# Mutating an antibody Fv against a large polyvalent protein associated domain-containing protein

The target was a bacterial large polyvalent protein associated domain-containing protein, possibly one domain of it: MRLNVNPLESVGDVKFGMTREEVRSIFGDAEEFKKDPDDDITTDDFGFCHVFYDEDDRCEAVEIFDAEVFIDGKQVYPIDMEKVIELLPDLEEDDIGPISYERSIGIYAPDDEMESILFGRDGYYD

The starting Fv, with each chain numbered sequentially, was: VH: QVQLVQSGAEVKKPGASVKVSCKAFGYRFTGYTSHWVRQAPGQGLEWVGWINPNTGKTNYAQKFQGRVTMTRDTSISTAYMELSRLRSDDTAVYYCARGYSKPGPREIWGQGTMVTVSS VL: DIQMTQSPSSVSASVGDRVTIACRASESVGLSLNWYQQRPGKAPQLLIYASKYLQSGVPSRFSGSGSGTDFTLTINSLQPEDFATYYCQQTWNKTYTFGGGTKLEIK

The two are predicted to dock like this:
């Protein structure tokens, strides 16, 4: 599966700000769960990704596990950590993986191998 | 490098209080929820509660409501759990643990603090 | 609070065996269920989060499945280092509940 991402705007055909129903019409059937224990809003599990919603039940982030992800025609997931840091120079290191605060991109790589990549709305990591 | 270091073992009498500390090293303390879990000798795990170190918000297991207080001091990256009106069945190892952050979990556990309640 | 029931409470198995541990929640928790391993004298370690996702560094012989109220941890080809106690934990509501544990003993 290939996904084109426009940071801060869209993940494939899903746009940040879409309703849960609109996201499900695009990505298919989902199972609900609370991924973060502090969340009052459930997360949708589509298998290849998890979708997070804000207090108004609108898409605010997408975490991708099982897809090839492209930004401006360049693959950013899955690839080597050295390559993604080179391609996304605004990534800042953290112990679970680097984060772009400006573009709301989070990488889960606690053992230096990419396991997922997250894309969020503007200000998601504020 | 990244670790949680807890205060040392304590021996208390019934009716007393205990305050256990948990100091965080090597990560942004306010970015993660801190959890407390206890384990009586030879028994299973029991969740006590959590604190959000950024906001100070807490949530406690029903069993501990009214006896437990969780606090933090962000200036020294330290979480605290205080348990009052101790009784013998509060004898346990008390663990602190770092909770989740998005995109995914990497839990870190403290070494545990033995609290013994005996007369 | 949501009650979590584990079975069996203990199991005896040999190296190379396949072991299955069950966990049942008193009400639906969706996929919000973790599995922990605790070796004697050590703090617990997360194995599986959200029912089926392996924590980084966990061997592929571990797997999790289930949703709602019924969950399973499976160890394929048991190794000597897998001698431990295993706990499930629901994370659906703001008060987290552990199962009673399953002690895995090597024959």
């Amino acid at each position: 599966m290939r996904l084109n991402v426009n940071p801060l705007e869209s993940v494939g055909d899903v746009k940040f700000g879409m309703t849960r129903e609109e996201v499900r019409s695009i990505f298919g059937d989902a199972e609900e769960f609370k991924k973060d224990p502090d969340d009052d809003i459930t997360t949708d599990d589509f298998g290849f990704c998890h979708v997070f919603y804000d207090e108004d039940d609108r898409c605010e982030a997408v975490e991708i596990f099982d897809a090839e992800v492209f930004i401006d025609g360049k693959q950013v997931y899955p690839i080597d950590m050295e390559k993604v840091i080179e391609l996304l120079p605004d990534l800042e290191e953290d112990d679970i993986g680097p984060i772009s605060y400006e573009r709301s991109i989070g990488i889960y790589a606690p053992d230096d191998e990419m396991e997922s990549i997250l894309f969020g709305r503007d200000g998601y990591y504020d | 490098q990244v670790q949680l270091v807890q205060s040392g073992a304590e021996v208390k009498k019934p009716g007393a209080s205990v305050k256990v500390s948990c100091k965080a090293f090597g990560y942004r303390f306010t970015g993660y929820t801190s959890h407390w879990v206890r384990q009586a000798p030879g028994q299973g795990l029991e969740w006590v509660g959590w604190i959000n170190p950024n906001t100070g918000k807490t949530n406690y297991a029903q069993k501990f409501q009214g006896r437990v207080t969780m606090t933090r001091d962000t200036s020294i990256s330290t979480a605290y759990m205080e348990l009052s009106r101790l009784r013998s069945d509060d004898t346990a190892v008390y663990y602190c643990a770092r909770g989740y952050s998005k995109p995914g979990p990497r839990e870190i556990w403290g070494q545990g603090t033995m609290v013994t309640v005996s007369s | 609070d949501i009650q979590m029931t584990q079975s069996p409470s203990s199991v005896s198995a040999s190296v190379g065996d396949r072991v299955t541990i069950a966990c049942r929640a008193s009400e639906s928790v969706g996929l919000s269920l973790n599995w922990y391993q605790q070796r004697p004298g050590k703090a617990p370690q997360l194995l599986i989060y959200a029912s089926k996702y392996l924590q980084s560094g966990v061997p592929s012989r571990f797997s999790g499945s289930g949703s709602g109220t019924d969950f399973t941890l499976t160890i394929n080809s048991l190794q000597p280092e897998d001698f431990a106690t295993y706990y499930c934990q629901q994370t659906w509501n703001k008060t987290y509940t552990f199962g009673g544990g399953t002690k895995l003993e090597i024959k």

All structures and binding effects here, however plausible, were computed rather than measured.

## Design 1: VH Pro105Gln

The binder with VH Pro105Gln was a weaker predicted hit than the baseline, the starting Fv. In CDR-H3, Pro105 had made a backbone hydrogen bond to target Tyr108. The variant could not be placed reliably, so the cause was unclear, though a polar side chain may have suited this site poorly. The mutation was dropped.

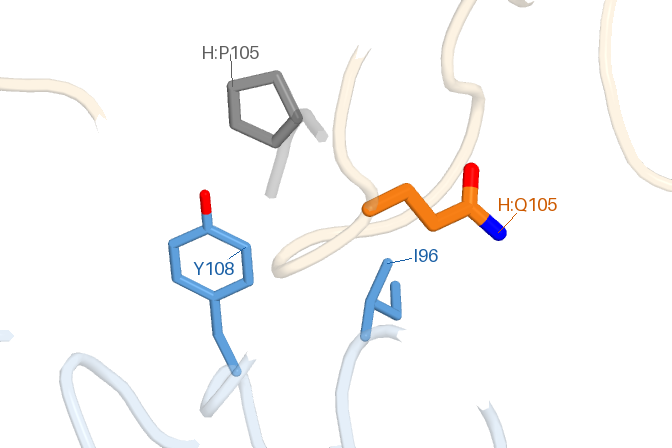
VH Pro105Gln overlaid on the earlier pose, with the old side chain gray, the new one orange, and target Ile96 and Tyr108 blue. Each close-up shows one of several predicted models, with close polar atoms joined by dashes; some don't hold up in repeat predictions, and the text doesn't count them.

## Design 2: VL Ser32Arg

The predicted interface for VL Ser32Arg was far worse than the baseline's. Ser32, in CDR-L1, had hydrogen-bonded to the backbone of target Lys34. No trustworthy pose emerged with arginine, which was perhaps too long for a position so near the target's main chain. Serine stayed.

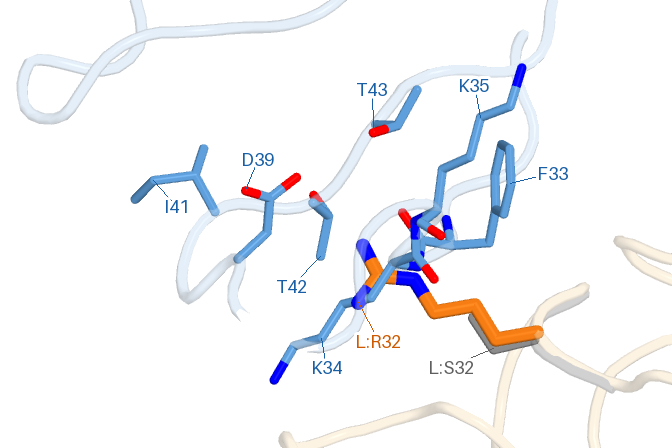
VL Ser32Arg overlaid on the earlier pose, among target residues including Phe33, Lys34 and Lys35.

## Design 3: VH Lys102Leu

VH Lys102Leu appeared to have little effect on predicted binding. This CDR-H3 position lost its salt bridge to target Asp39 but still rested against target Phe52, adding packing with target Lys35 and a backbone hydrogen bond to target Tyr125. The gains and losses may have cancelled, and the baseline was unchanged.

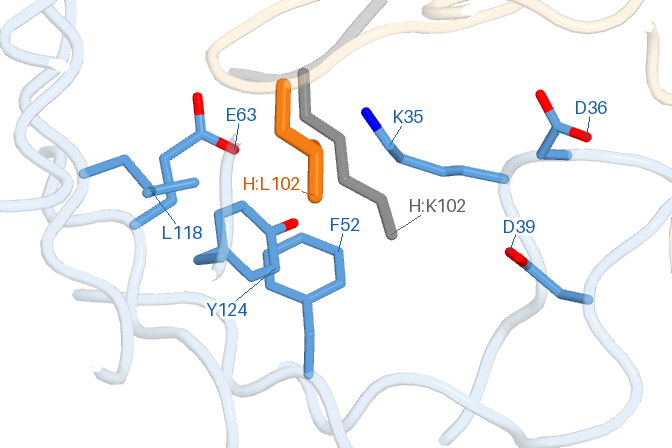
VH Lys102Leu with target residues including Lys35, Asp39 and Phe52.

## Design 4: VH Ser101Gly and VH Arg106Ser

The variant with VH Ser101Gly and VH Arg106Ser was predicted to bind about as well as the baseline. Within CDR-H3, Ser101 had only grazed target Ile96, and glycine made no lasting contact. Arg106 had hydrogen-bonded to the backbones of target Asp95 and Pro110 and lain against target Ile96 and Pro110, whereas serine merely brushed Ile96. The contacts did not explain why these losses cost so little. Neither mutation was kept.

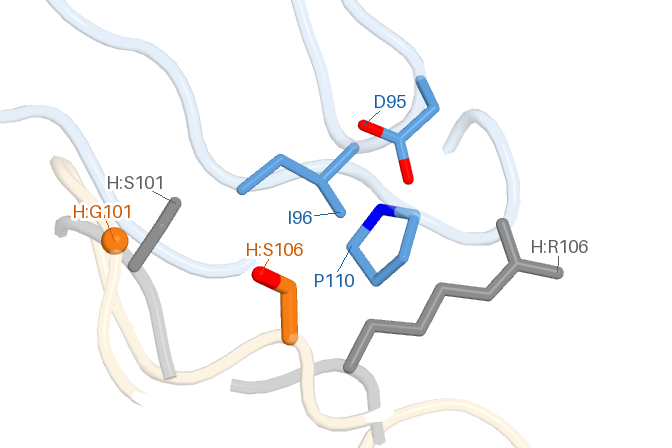
VH Ser101Gly and VH Arg106Ser with target Asp95, Ile96 and Pro110.

## Design 5: VH Tyr100His

The binder with VH Tyr100His was a stronger predicted hit than the baseline. The CDR-H3 tyrosine had packed against target Lys35 and Pro37. Histidine stayed against Lys35 and hydrogen-bonded to its backbone, while neighbouring VH Ser101 gained a backbone hydrogen bond to the same residue. The smaller polar ring probably let the loop settle closer, outweighing losses that included the bond from VH Pro105 to target Tyr108. This design became the baseline.

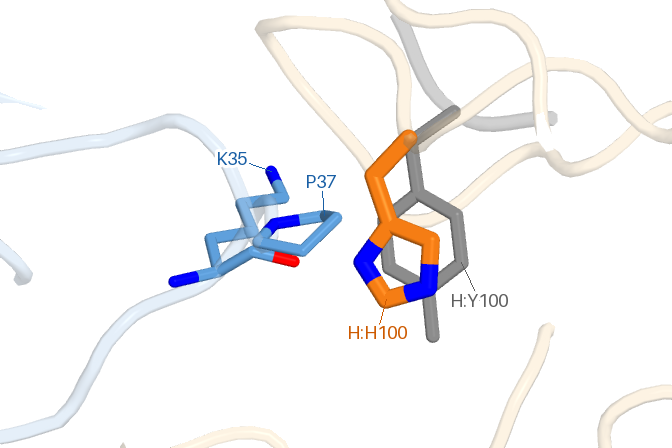
VH Tyr100His with target Lys35 and Pro37.

## Design 6: VL Gly30Leu

The modelled interface for VL Gly30Leu was worse than the baseline's. Gly30, in CDR-L1, had no stable target contact, and leucine reached target Glu32. Hydrogen bonds shifted elsewhere, with some gained and the one from VH Ser101 to target Lys35 among those lost. A hydrophobic group beside an acidic residue may have offered too little to pay for that rearrangement. Glycine was retained.

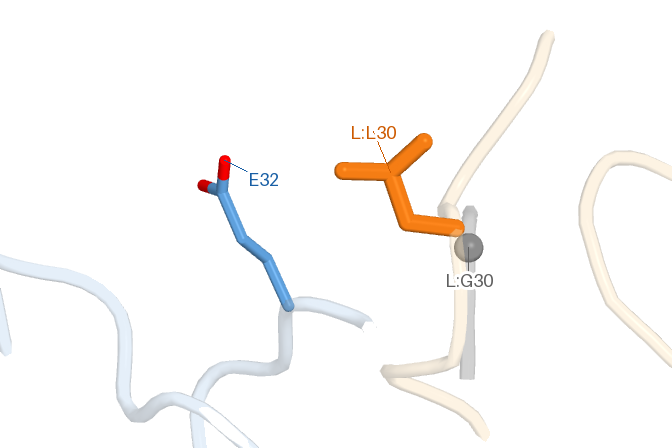
VL Gly30Leu with target Glu32.

## Design 7: VH Pro105Phe

VH Pro105Phe appeared to improve predicted binding. In the baseline, Pro105 lay against target Tyr108, whereas phenylalanine packed against target Lys35. An aromatic ring can cover the hydrocarbon stem of a lysine, which might explain why it fared better here than polar glutamine had. The mutation joined VH His100 in the baseline.

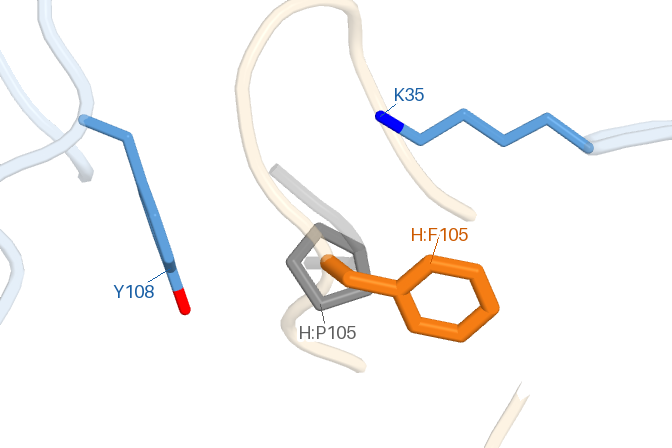
VH Pro105Phe with target Lys35 and Tyr108.

## Design 8: VH Arg98Lys and VL Lys52Ala

The variant with VH Arg98Lys and VL Lys52Ala was a weaker predicted binder than the baseline. In CDR-H3, lysine preserved arginine's salt bridge to target Asp95. In CDR-L2, alanine gave up the salt bridge to target Glu31 and made no steady contact. That lost charge pair was a plausible cause, but the mutations were not tried separately. Both were dropped.

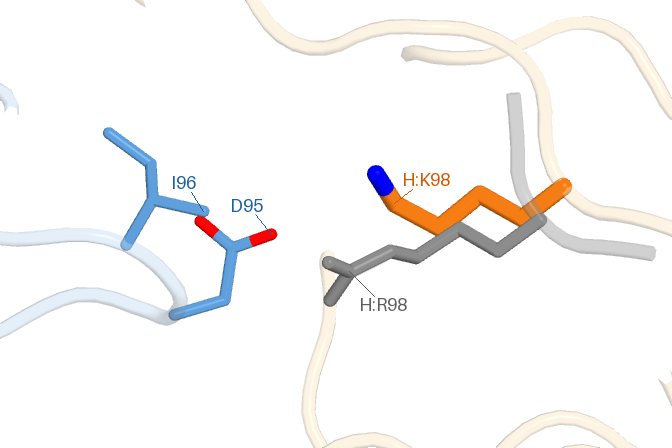
VH Arg98Lys with target Asp95 and Ile96.

## Design 9: VH Glu107Ile

The binder with VH Glu107Ile was computed to be a weaker hit than the baseline. Neither residue at this CDR-H3 position touched the target consistently, yet VH Lys102 lost its contacts with target Asp39 and Phe52. The effect was probably indirect, through the shape of the loop. Glutamate stayed.

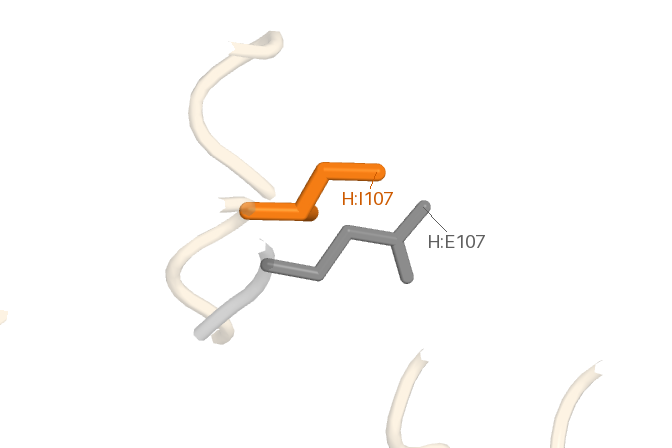
VH Glu107Ile, with no target residue close enough to draw.

## Design 10: VH Arg106Phe

The predicted interface for VH Arg106Phe was about equal to the baseline's. Arginine had packed against target Ile96 and Pro110, and phenylalanine lay against target Ile96 and Tyr108. VH Tyr32 gained a hydrogen bond to target Asp95, while VH Lys102 lost hold of target Asp39 and Phe52. Together with the earlier serine variant, this suggested that VH position 106 was tolerant. Arginine was retained.

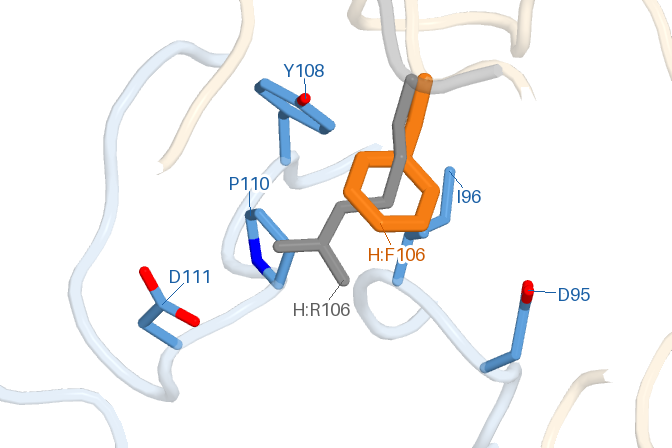
VH Arg106Phe with target residues including Ile96, Tyr108 and Pro110.

## Design 11: VH Trp50Tyr and VL Tyr53Lys

Together, VH Trp50Tyr and VL Tyr53Lys appeared to impair predicted binding. In CDR-H2, tyrosine kept tryptophan's packing against target Pro37 and Asp38 and added a hydrogen bond to the latter. In CDR-L2, lysine traded tyrosine's hydrogen bond and packing with target Asp45 for contact with target Phe65. Losing Asp45 may have mattered, although neither mutation could be blamed alone. The baseline stood.

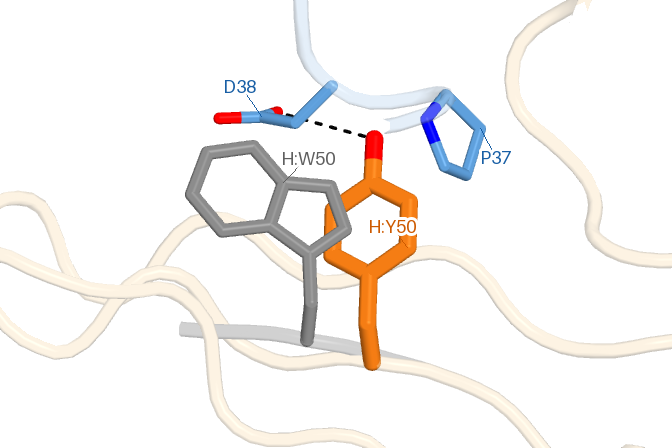
VH Trp50Tyr with target Pro37 and Asp38.

## Design 12: VH His100Arg and VH Pro103Ile

The variant with VH His100Arg and VH Pro103Ile was a stronger predicted binder than the baseline. His100 had packed against target Lys35, and arginine extended this to target Asp36, despite bringing its positive charge near Lys35. Further along CDR-H3, Pro103 had contacted target Glu63, Gly106, Ile107, Tyr108 and Leu118. Isoleucine instead sat against target Ile96, Ile99 and Tyr108, a patch suited to a branched hydrophobic side chain.

VH Lys102 also gained a hydrogen bond to the backbone of target Tyr124, and VH Phe105 a backbone hydrogen bond to target Tyr108. The loop as a whole may have fitted better, but neither mutation could take the credit alone. Both entered the baseline.

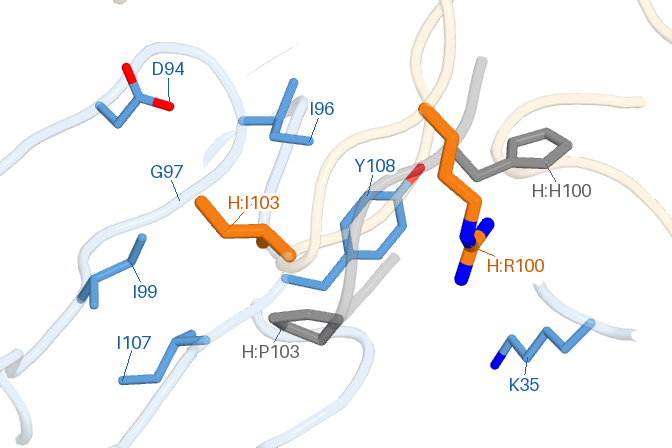
VH His100Arg and VH Pro103Ile with target residues including Lys35, Ile96, Ile99 and Tyr108.

## Design 13: VH Gly99Leu

The binder with VH Gly99Leu was a far weaker predicted hit than the baseline. Gly99 had made no persistent target contact, and the variant's placement was uncertain. CDR-H3 may have needed glycine's small size or backbone freedom to hold its shape. The mutation was discarded.

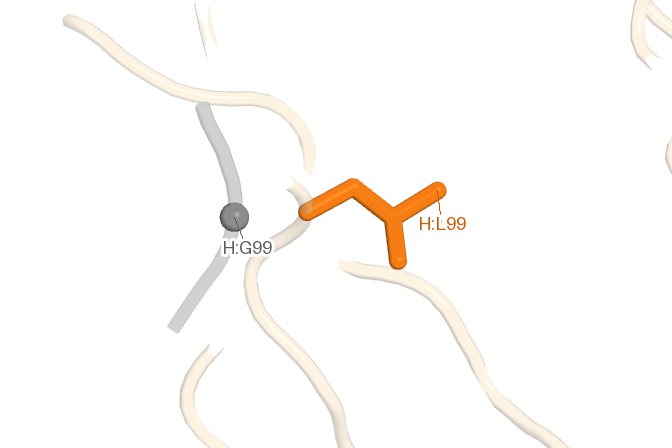
VH Gly99Leu, with no target residue near enough to show.

## Design 14: VL Tyr96Ser

The computed interface for VL Tyr96Ser was far worse than the baseline's. Tyr96, in CDR-L3, had packed against target Pro37 and hydrogen-bonded to target Asp38, while serine only skimmed Pro37. Serine kept a hydroxyl but presumably lacked both the reach for that bond and the ring surface that pairs well with proline. Tyrosine stayed.

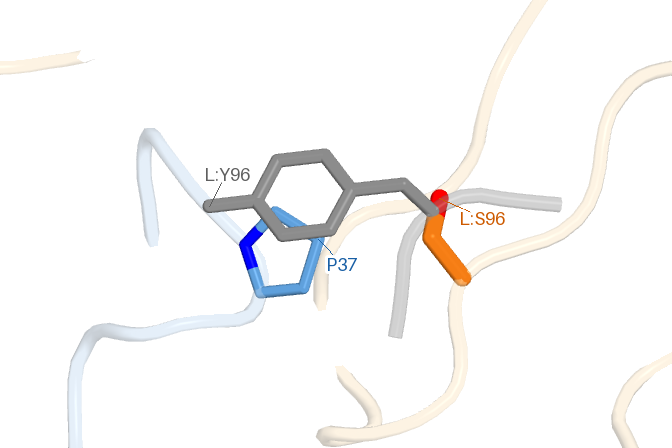
VL Tyr96Ser beside target Pro37, with the old binder overlaid on the new pose.

## Design 15: VH Tyr32Arg

VH Tyr32Arg appeared to weaken modelled binding. Tyr32, in CDR-H1, had hydrogen-bonded to target Asp94 and rested against target Ile96. Arginine held no steady contact, even though its charge complemented Asp94. The site seemed to prefer a ring with a well-placed hydroxyl to a flexible cation, and the baseline was unchanged.

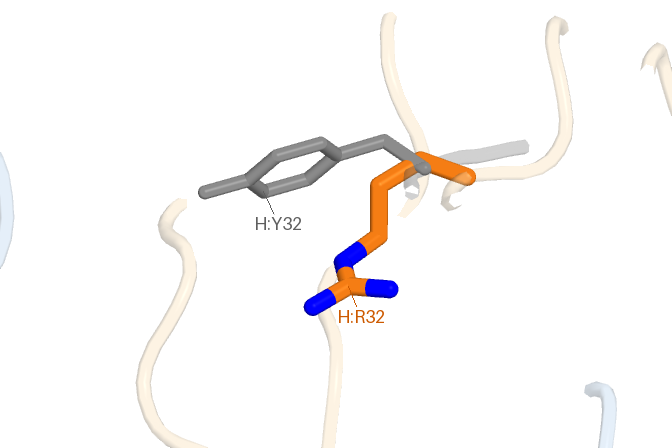
VH Tyr32Arg with the old binder overlaid on the new pose and no target residue close enough to draw.

## Design 16: VH Ser101Lys

The VH Ser101Lys variant was predicted to bind far more weakly than the baseline. Serine had made only glancing contact with target Ile96, and lysine yielded no dependable pose. Since glycine had been tolerated here in a double mutant, the position may have had room only for a small residue. Serine was retained.

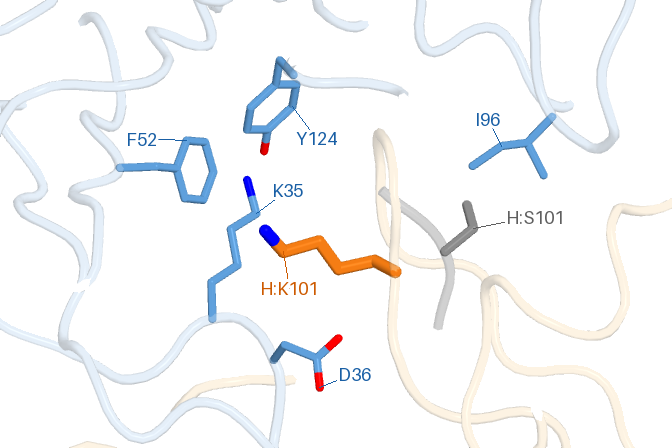
VH Ser101Lys with target Lys35, Asp36, Phe52, Ile96 and Tyr124.

## The final design

Design 12 was the best overall, with far better predicted binding than the starting Fv and a moderately confident modelled interface. It differed from the start by VH Tyr100Arg (by way of histidine), VH Pro103Ile and VH Pro105Phe, all in CDR-H3.

Its sequence was: VH: QVQLVQSGAEVKKPGASVKVSCKAFGYRFTGYTSHWVRQAPGQGLEWVGWINPNTGKTNYAQKFQGRVTMTRDTSISTAYMELSRLRSDDTAVYYCARGRSKIGFREIWGQGTMVTVSS VL: DIQMTQSPSSVSASVGDRVTIACRASESVGLSLNWYQQRPGKAPQLLIYASKYLQSGVPSRFSGSGSGTDFTLTINSLQPEDFATYYCQQTWNKTYTFGGGTKLEIK

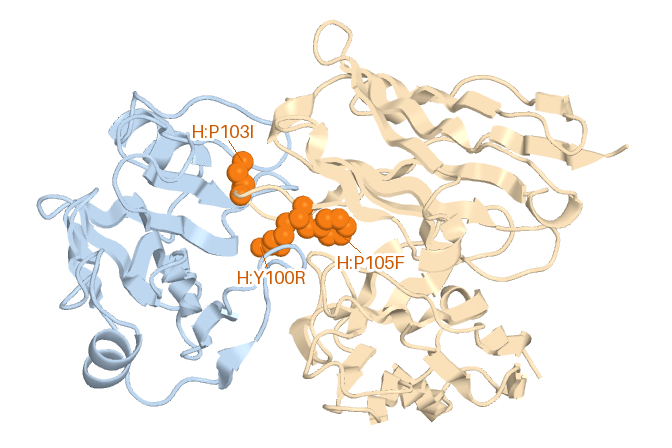
The whole final complex, with the target pale blue, the binder pale orange and the side chains that differ from the start as orange spheres.

## What this target wanted from a binder

The predictions favored a CDR-H3 that spanned the target loop around Lys35 and the hydrophobic patch of target Ile96, Ile99 and Tyr108. That meant an aromatic residue at VH 105 and, as a pair, arginine at VH 100 with isoleucine at VH 103. Histidine also outranked tyrosine at VH 100, whereas VH 102 and VH 106 accepted quite different side chains without clear gain or loss.

Around that loop, the predictions favored tyrosines that both packed and hydrogen-bonded: VL Tyr96 at target Pro37 and Asp38, VH Tyr32 at target Asp94 and Ile96, and, less certainly, VL Tyr53 at target Asp45. The best model also kept salt bridges from VH Arg98, VL Lys52 and VL Lys94 to target Asp95, Glu31 and Asp40, respectively, though none was tested alone.

The predictions disfavored large side chains in place of VH Gly99, VH Ser101 and VL Ser32, and less sharply VL Gly30. They also disfavored serine at VL 96, glutamine at VH 105 and isoleucine at VH 107. Although the target was acidic, added positive charge was no shortcut: at VH 32, VH 101 and VL 32, the predictions favored the original neutral residues.